Biochemist: A lone histidine lies among the phenylalanines of this site, on a nuclear transport factor 2 family protein from Paracoccaceae.

The target is: MECGEAMPEAFSEDVTWEQPATQPLSGKNALLEHLGSRPKPASITVLHAISHGKVGAANGEVTLAIGQTRRFCHVFEFTNTKANCISVIKSYS

The starting nanobody is: QLQLVESGGGLVQAGGSMRLSCAASRNIFLYGMGWHRQAPGKQRELVAKIILEFVMYADSVKGRFTISRDNTKNTVYLQMNSLKVEDTAVYYCAAYLLTGSGPYWGQGTQVTVSS

Structure prediction before any mutation:
Amino acid sequence: MECGEAMPEAFSEDVTWEQPATQPLSGKNALLEHLGSRPKPASITVLHAISHGKVGAANGEVTLAIGQTRRFCHVFEFTNTKANCISVIKSYS
Amino acid sequence: QLQLVESGGGLVQAGGSMRLSCAASRNIFLYGMGWHRQAPGKQRELVAKIILEFVMYADSVKGRFTISRDNTKNTVYLQMNSLKVEDTAVYYCAAYLLTGSGPYWGQGTQVTVSS
Repeated sequence: MECGEAMPEAFSEDVTWEQPATQPLSGKNALLEHLGSRPKPASITVLHAISHGKVGAANGEVTLAIGQTRRFCHVFEFTNTKANCISVIKSYS
Repeated sequence: QLQLVESGGGLVQAGGSMRLSCAASRNIFLYGMGWHRQAPGKQRELVAKIILEFVMYADSVKGRFTISRDNTKNTVYLQMNSLKVEDTAVYYCAAYLLTGSGPYWGQGTQVTVSS
């Protein structure tokens, strides 16, 4: 399923997200509900980010309001090379 | 309503560098952010996109352009290095809620790269 060329949406309807030590999430509504339940970060710093075609990877740090810092590393896919929607996320932290 | 104001455009020689800024009127934490550009007579095209921690670049700018965001200043940046004449365009900041609303566009800033 393709998204349009504008940026109207962040995630495809059938997006999947695999995270360590949790059940995979399937579908945009489940993913958005999960994001809404997470503590909101004070800041997000992306240290490295690369992409080729419709595949990308990024790592960095999230700082929470109480000052704790957590590192992240994700590999992800967009629906096409015009980068409309994320369709797959695999997180390694 | 979310308002986006771009700045930092202008005239630059090929091979040069320029940084664009996009100031948002409110907190942008819950928005995906991006830069698009439109050259005369062309369709608007995505240049760079950042959604939470996820980032993508158009093939034509990889290795030369870097998108970044500072949520504490409600600002998104586009650092452009090794500029080429073909990068000449009006650059637009774009935002939308992760729930699918939008997009919200800025008014654009002109970037002109001279040889």

How do they meet?

Structural biologist: Mostly through CDR2. Numbering each chain sequentially, with no antibody scheme, binder E53 hydrogen-bonds to that histidine, H74, while binder F54 lies against target H74, F76, I86 and I89. All structures and outcomes here are computed, with no measured affinities behind them.

Biochemist: What does K49R do?

Structural biologist: K49, in CDR2, hydrogen-bonds to the target backbone at A83 and N84. Predicted affinity is essentially unchanged, so the starting design remains the parent, the one we build on. Arginine keeps the N84 bond, and binder R69 gains a backbone bond with target I44. Either long, positive side chain seems to serve.

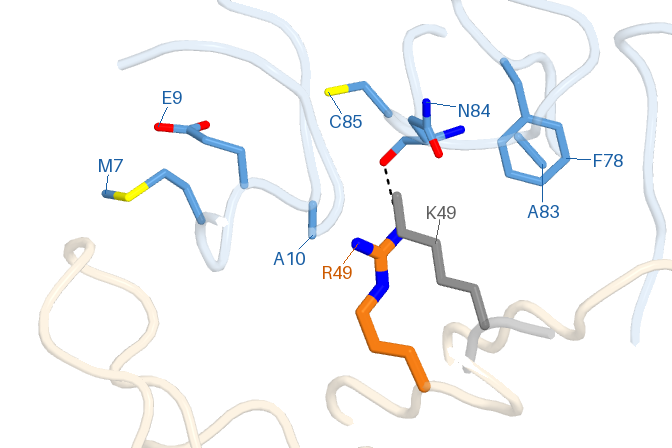
K49R is shown near target A83 and N84, with the old side chain gray, the new one orange and target residues blue. Dashes in these pictures mark polar contacts in a single prediction; the text follows the consensus of the predictions, so the two can differ.

Biochemist: And F29Y+G100T?

Structural biologist: F29 in CDR1 rests on target K40 and P41, and G100 in CDR3 grazes P8 and E9. The mutant comes out level in the prediction and is not kept. Tyrosine retains only K40, and threonine finds no lasting partner, so the added hydroxyls appear to offer little.

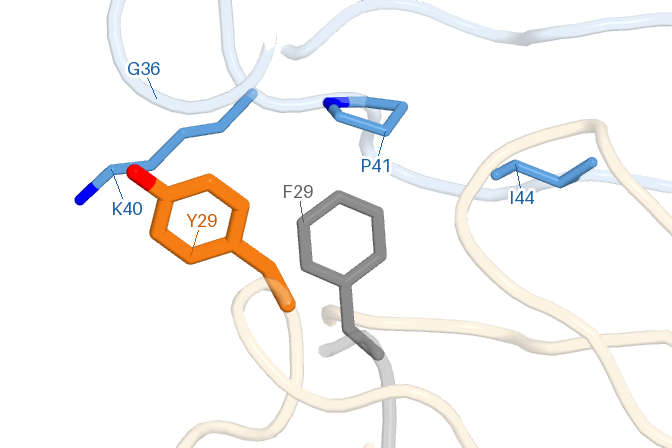
F29Y is shown beside target K40 and P41.

Biochemist: What about K49I+E53Y+T99V?

Structural biologist: K49 bonds to the target backbone, E53 contacts target I44, F72 and H74, and T99 in CDR3 brushes L32. The combination is predicted to diminish binding, and the parent stays. No reliable pose emerges. Losing the hydrogen-bonding groups of lysine and glutamate could matter, but the replacements cannot be judged separately.

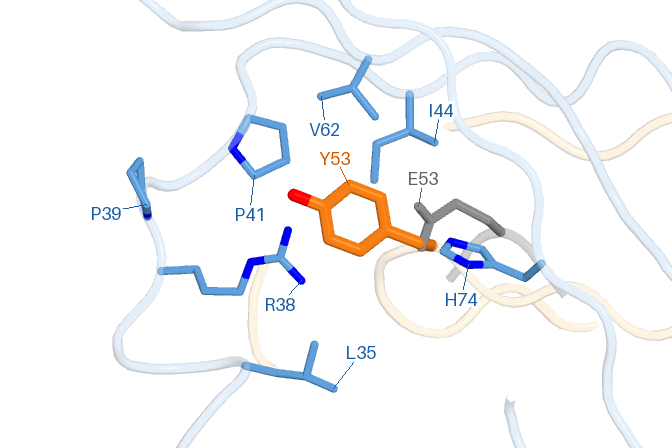
E53Y is shown with target R38, I44, V62 and H74.

Biochemist: How does M56Y fare?

Structural biologist: M56, in CDR2, lies against target F78, T81 and A83. Predicted affinity increases, and this becomes the parent. Tyrosine touches target S51, F78 and A83. Its flat, rigid ring probably fits beside F78 better than flexible methionine does.

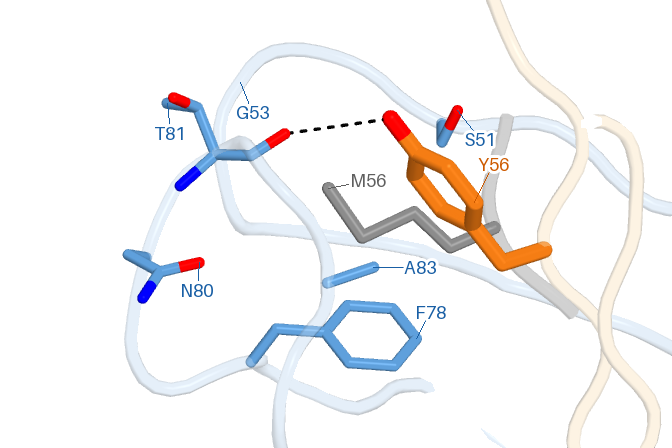
M56Y is shown among target S51, F78, T81 and A83.

Biochemist: What happens with Y57F+G102P?

Structural biologist: Y57 in CDR2 sits on target A49, and G102 in CDR3 only skims M7. The pair is predicted to boost binding, and both carry forward. Phenylalanine keeps A49 and proline settles against M7, although binder V55 loses its A49 contact. Proline may add nonpolar contact and stiffen the loop, but either replacement could be responsible.

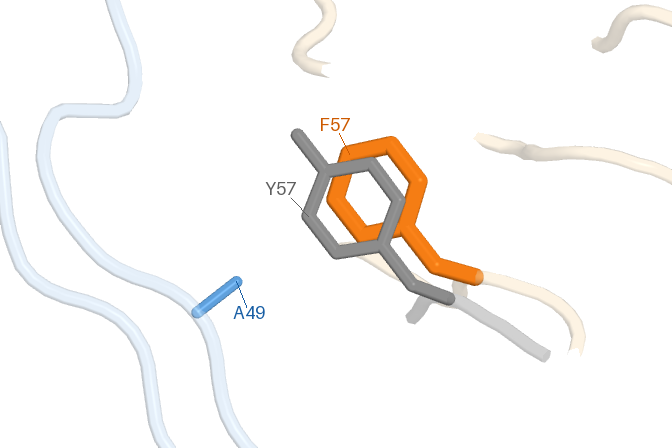
Y57F is shown next to target A49.

Biochemist: And L98V+S101R, in CDR3?

Structural biologist: L98 nestles against target A10, F11 and L32, while S101 hardly reaches M7 and P8. This is expected to hurt, so neither is kept. Valine merely grazes target A6, and arginine has no stable contact. The pose shifts, bringing binder L30 and I51 onto target M7 but breaking K49's bond to N84. Valine may be too short for leucine's hydrophobic patch.

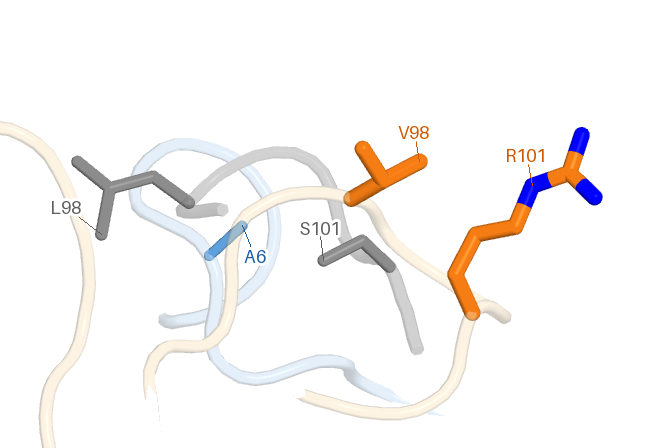
L98V+S101R is shown near target A6, with the old binder laid onto the new pose.

Biochemist: What comes of V55Y+Y56W?

Structural biologist: In the parent's CDR2, V55 touches target V46, and Y56 touches F78 and A83. Predicted affinity decreases sharply, and the mutant is dropped. It cannot be placed with confidence, so crowding by the larger neighboring rings is only a guess.

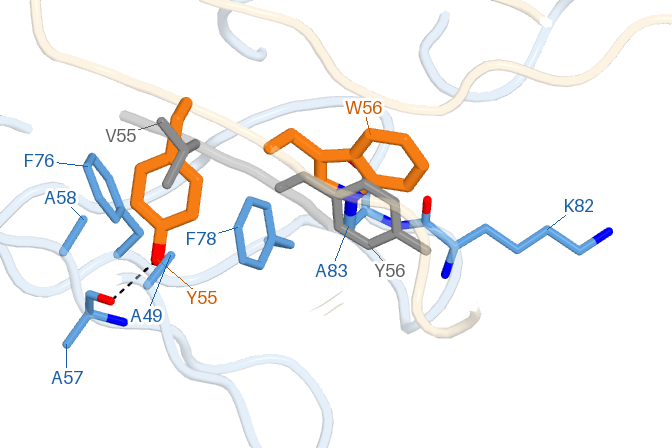
V55Y+Y56W is shown with target A49, A58, F78 and A83.

Biochemist: How about Y56V+T99L?

Structural biologist: Y56 covers target F78 and A83, and T99 now leans on target L32. This mutant comes out far behind in the prediction, leaving the parent in place. There is no dependable pose to inspect. A short, branched valine might fail to cover F78, though T99L may contribute.

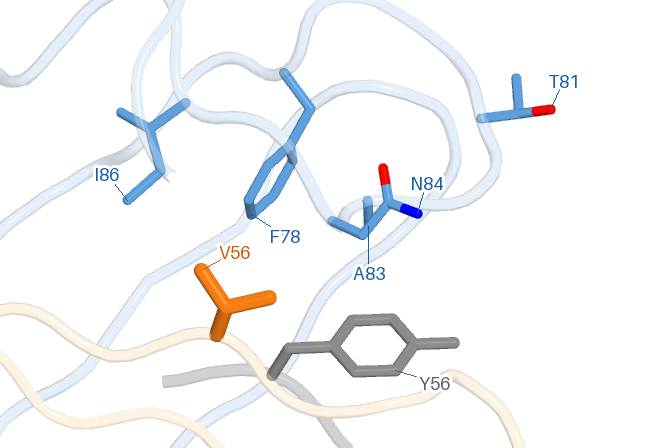
Y56V is shown near target F78, T81 and A83.

Biochemist: What does I50V+I51M+E53N do to CDR2?

Structural biologist: I50 lightly touches target I44 and V46, and I51 contacts A10, F11 and I86. In this parent, E53 forms salt bridges with target R38 and R70 alongside its H74 hydrogen bond. The set is predicted to diminish binding greatly and is discarded. Its pose is uncertain. Neutral asparagine cannot make salt bridges, which is one plausible cause.

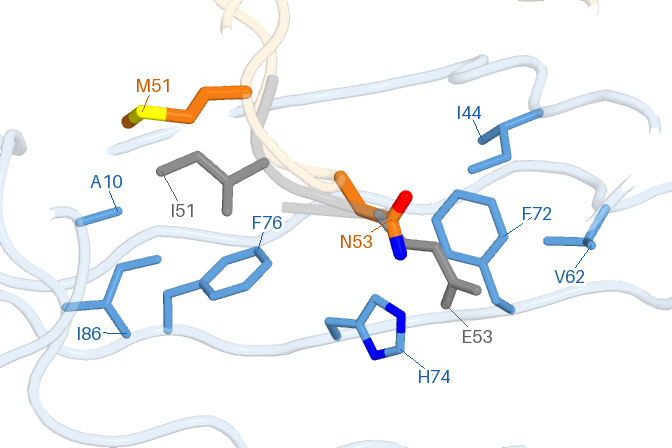
E53N and I51M are shown with target A10, F72, H74 and I86.

Biochemist: And E53D alone?

Structural biologist: Glutamate lies along target I44, V62 and F72 while reaching R38, R70 and H74. Predicted affinity decreases steeply, so E53 stays. The mutant has no trustworthy pose, but aspartate keeps the charge and is one methylene shorter. That suggests the charge must be delivered at glutamate's reach.

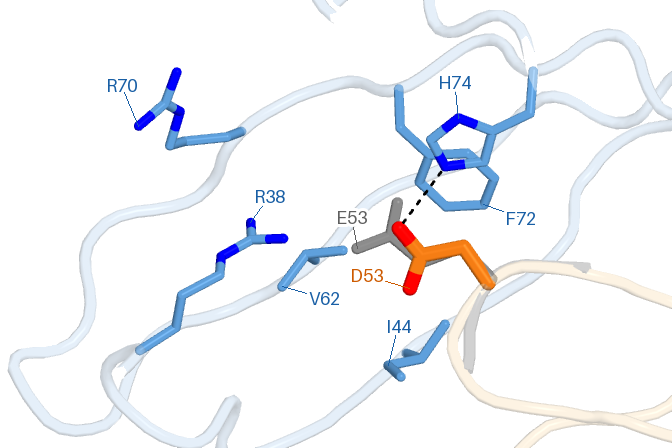
E53D is shown among target R38, R70, F72 and H74.

Biochemist: What about Y56L?

Structural biologist: The tyrosine rests on target F78 and A83. Leucine is expected to hurt and is not adopted. It touches those same residues; elsewhere, binder V55 and K62 gain contact with target A49 and S51, while K49 loses A83. The contacts give no clear explanation, but tyrosine's shape may fit better.

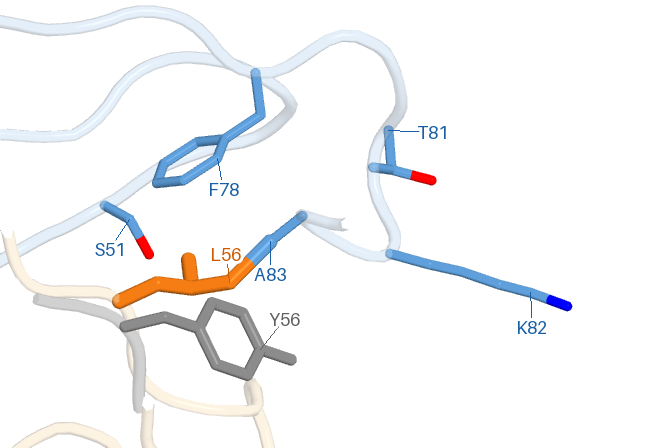
Y56L is shown beside target S51, F78 and A83.

Biochemist: How does G32S+L52I+Y96V turn out?

Structural biologist: G32 in CDR1 has no regular partner, L52 in CDR2 meets target L35, and Y96 in CDR3 meets P8. The mutant comes out ahead in the prediction and becomes the parent. Serine brushes target A10, while isoleucine and valine keep their predecessors' partners. Some packing is lost elsewhere, including binder L98 on target A10, so the contacts do not explain the gain.

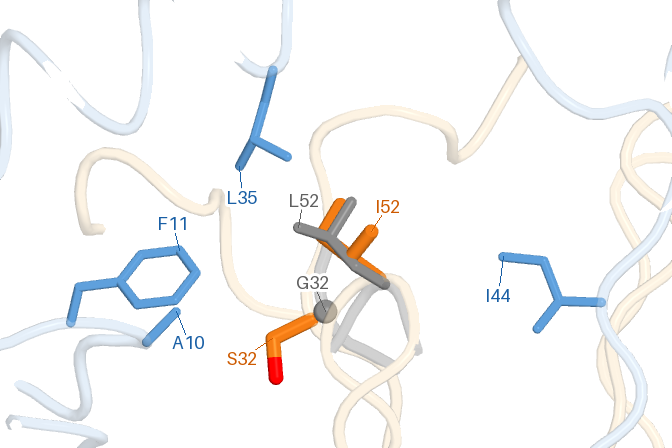
L52I and G32S are shown with target A10, F11, L35 and I44.

Biochemist: And M33V+L97P?

Structural biologist: Neither M33 in CDR1 nor L97 in CDR3 holds a contact with the target. The pair is expected to help, and both join the parent. The new residues make no steady contact either, but binder N27, H36 and N71 now meet target K40, M7 and A42, respectively. The effect is probably indirect, perhaps through loop shape.

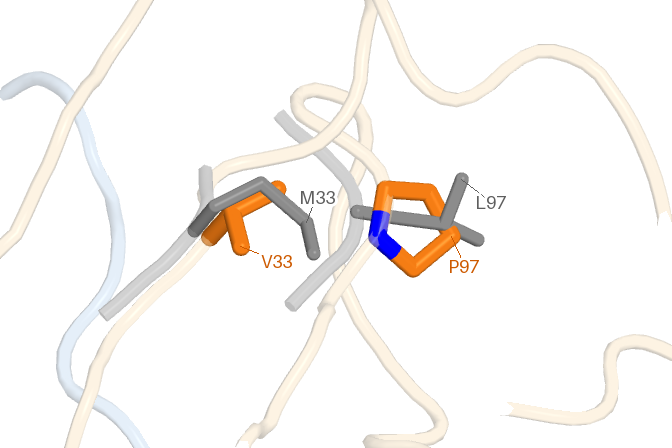
M33V+L97P is shown with no target residue close enough to draw.

Biochemist: What happens with I52L+Y56W?

Structural biologist: I52 lies on target L35, and Y56 on F78. Predicted affinity decreases, and the parent stands. Leucine keeps L35 and tryptophan touches F78 and A83, while binder L30 takes over from N27 at target K40. Tryptophan may be too bulky, but the reversion at 52 could also cost something.

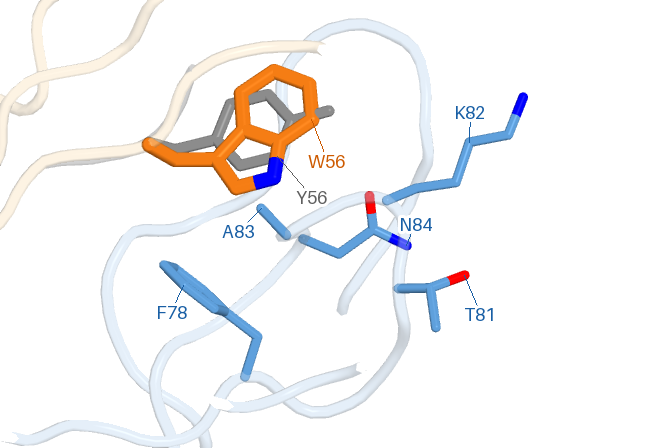
Y56W is shown near target F78, T81 and A83.

Biochemist: What about F54V+V55I?

Structural biologist: F54 sits among target F11, W17, H74, F76, I86 and I89, and V55 touches V46. These replacements are predicted to diminish binding and are left out. Valine at 54 retains only F76, I86 and I89, while isoleucine spreads over target V46, A49 and A58. That extra contact probably cannot make up for a partly emptied aromatic pocket.

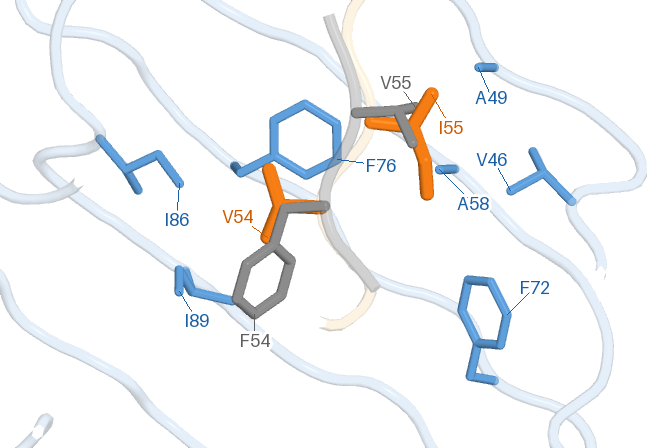
F54V+V55I is shown with target V46, A49, F76, I86 and I89.

Biochemist: And L30F+E53K?

Structural biologist: L30 in CDR1 skims target L35 and G36, and E53 pairs with R38 and R70. The mutant falls behind in the prediction and is set aside. Phenylalanine lies against target L35, G36 and K40. Lysine contacts I44, F72 and H74, with a backbone hydrogen bond to H74, but the salt bridges are gone. A positive charge near the arginines is the likely liability.

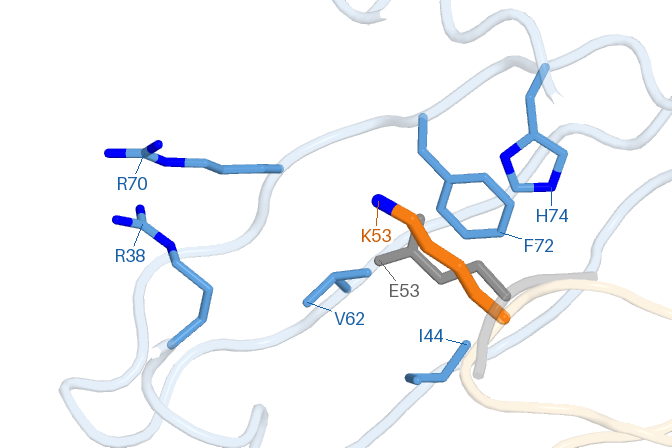
E53K is shown among target R38, R70, F72 and H74.

Biochemist: How does S32L+K49T+V55F fare?

Structural biologist: S32 grazes target M7 and A10, K49 bonds to the N84 backbone, and V55 rests on V46. The set is expected to hurt badly and is not retained. Leucine meets target E9 and A10, threonine just brushes P8, and phenylalanine covers V46 and A58. Meanwhile binder I51, E53 and F54 lose target A10, V62 and I86, respectively. Added bulk and the missing hydrogen bond may together unseat CDR2.

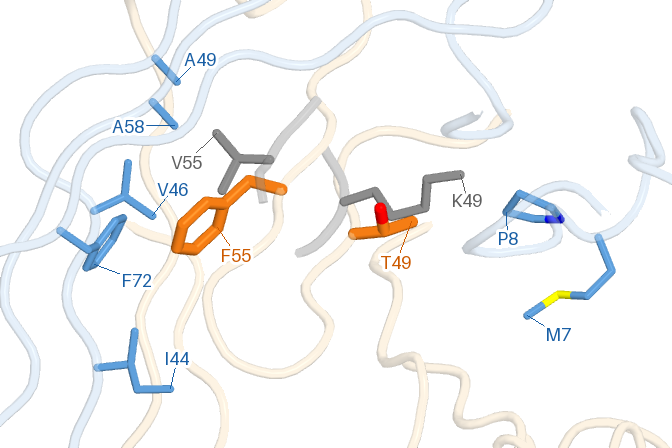
V55F and K49T are shown with target P8, V46 and A58.

Biochemist: Which design is best overall?

Structural biologist: The one carrying G32S+M33V+L52I+M56Y+Y57F+Y96V+L97P+G102P. It comes out far ahead of the start in the prediction, with a confidently modelled interface.

Its sequence is: QLQLVESGGGLVQAGGSMRLSCAASRNIFLYSVGWHRQAPGKQRELVAKIIIEFVYFADSVKGRFTISRDNTKNTVYLQMNSLKVEDTAVYYCAAVPLTGSPPYWGQGTQVTVSS

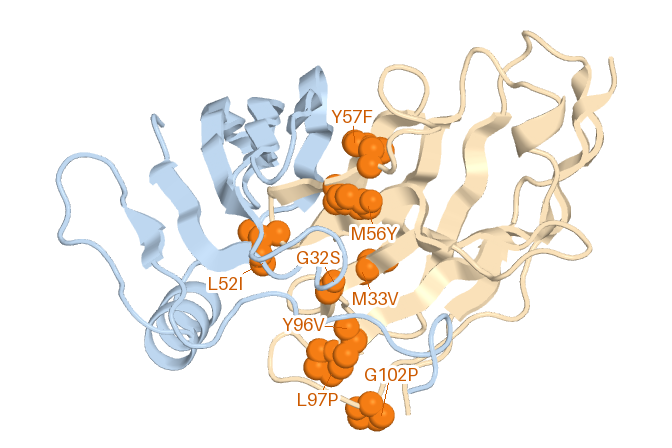
The whole final complex is shown with the target pale blue, the binder pale orange and side chains that differ from the start as orange spheres.

Biochemist: So what does this target want from a binder?

Structural biologist: The predictions favor an interface centered on CDR2. They prefer glutamate at 53, long enough to reach target R38, R70 and H74, and tyrosine at 56 against target F78. Single replacements support both choices. Phenylalanine at 54 appears to suit the pocket around target F11, W17 and F76, though that evidence comes from a paired change.

Around this core, the favored design has a long, positive hydrogen-bond donor at 49 for the target's N84 backbone, a small valine at 55, and nonpolar residues at 51, 52, 57 and 98. Binder F29 covers target K40 and P41, and framework R69 and N71 pair with the target backbone at I44 and A42. The CDR3 prolines may help shape the loop, but neither is assessed alone.

The predictions argue against shortening 53 or trading tyrosine 56 for leucine. Less certainly, because the replacements come in groups, they disfavor removing or reversing the charge at 53, shrinking 54 or 98, putting valine or tryptophan at 56, placing an aromatic ring at 55, and giving 49 a short, branched side chain.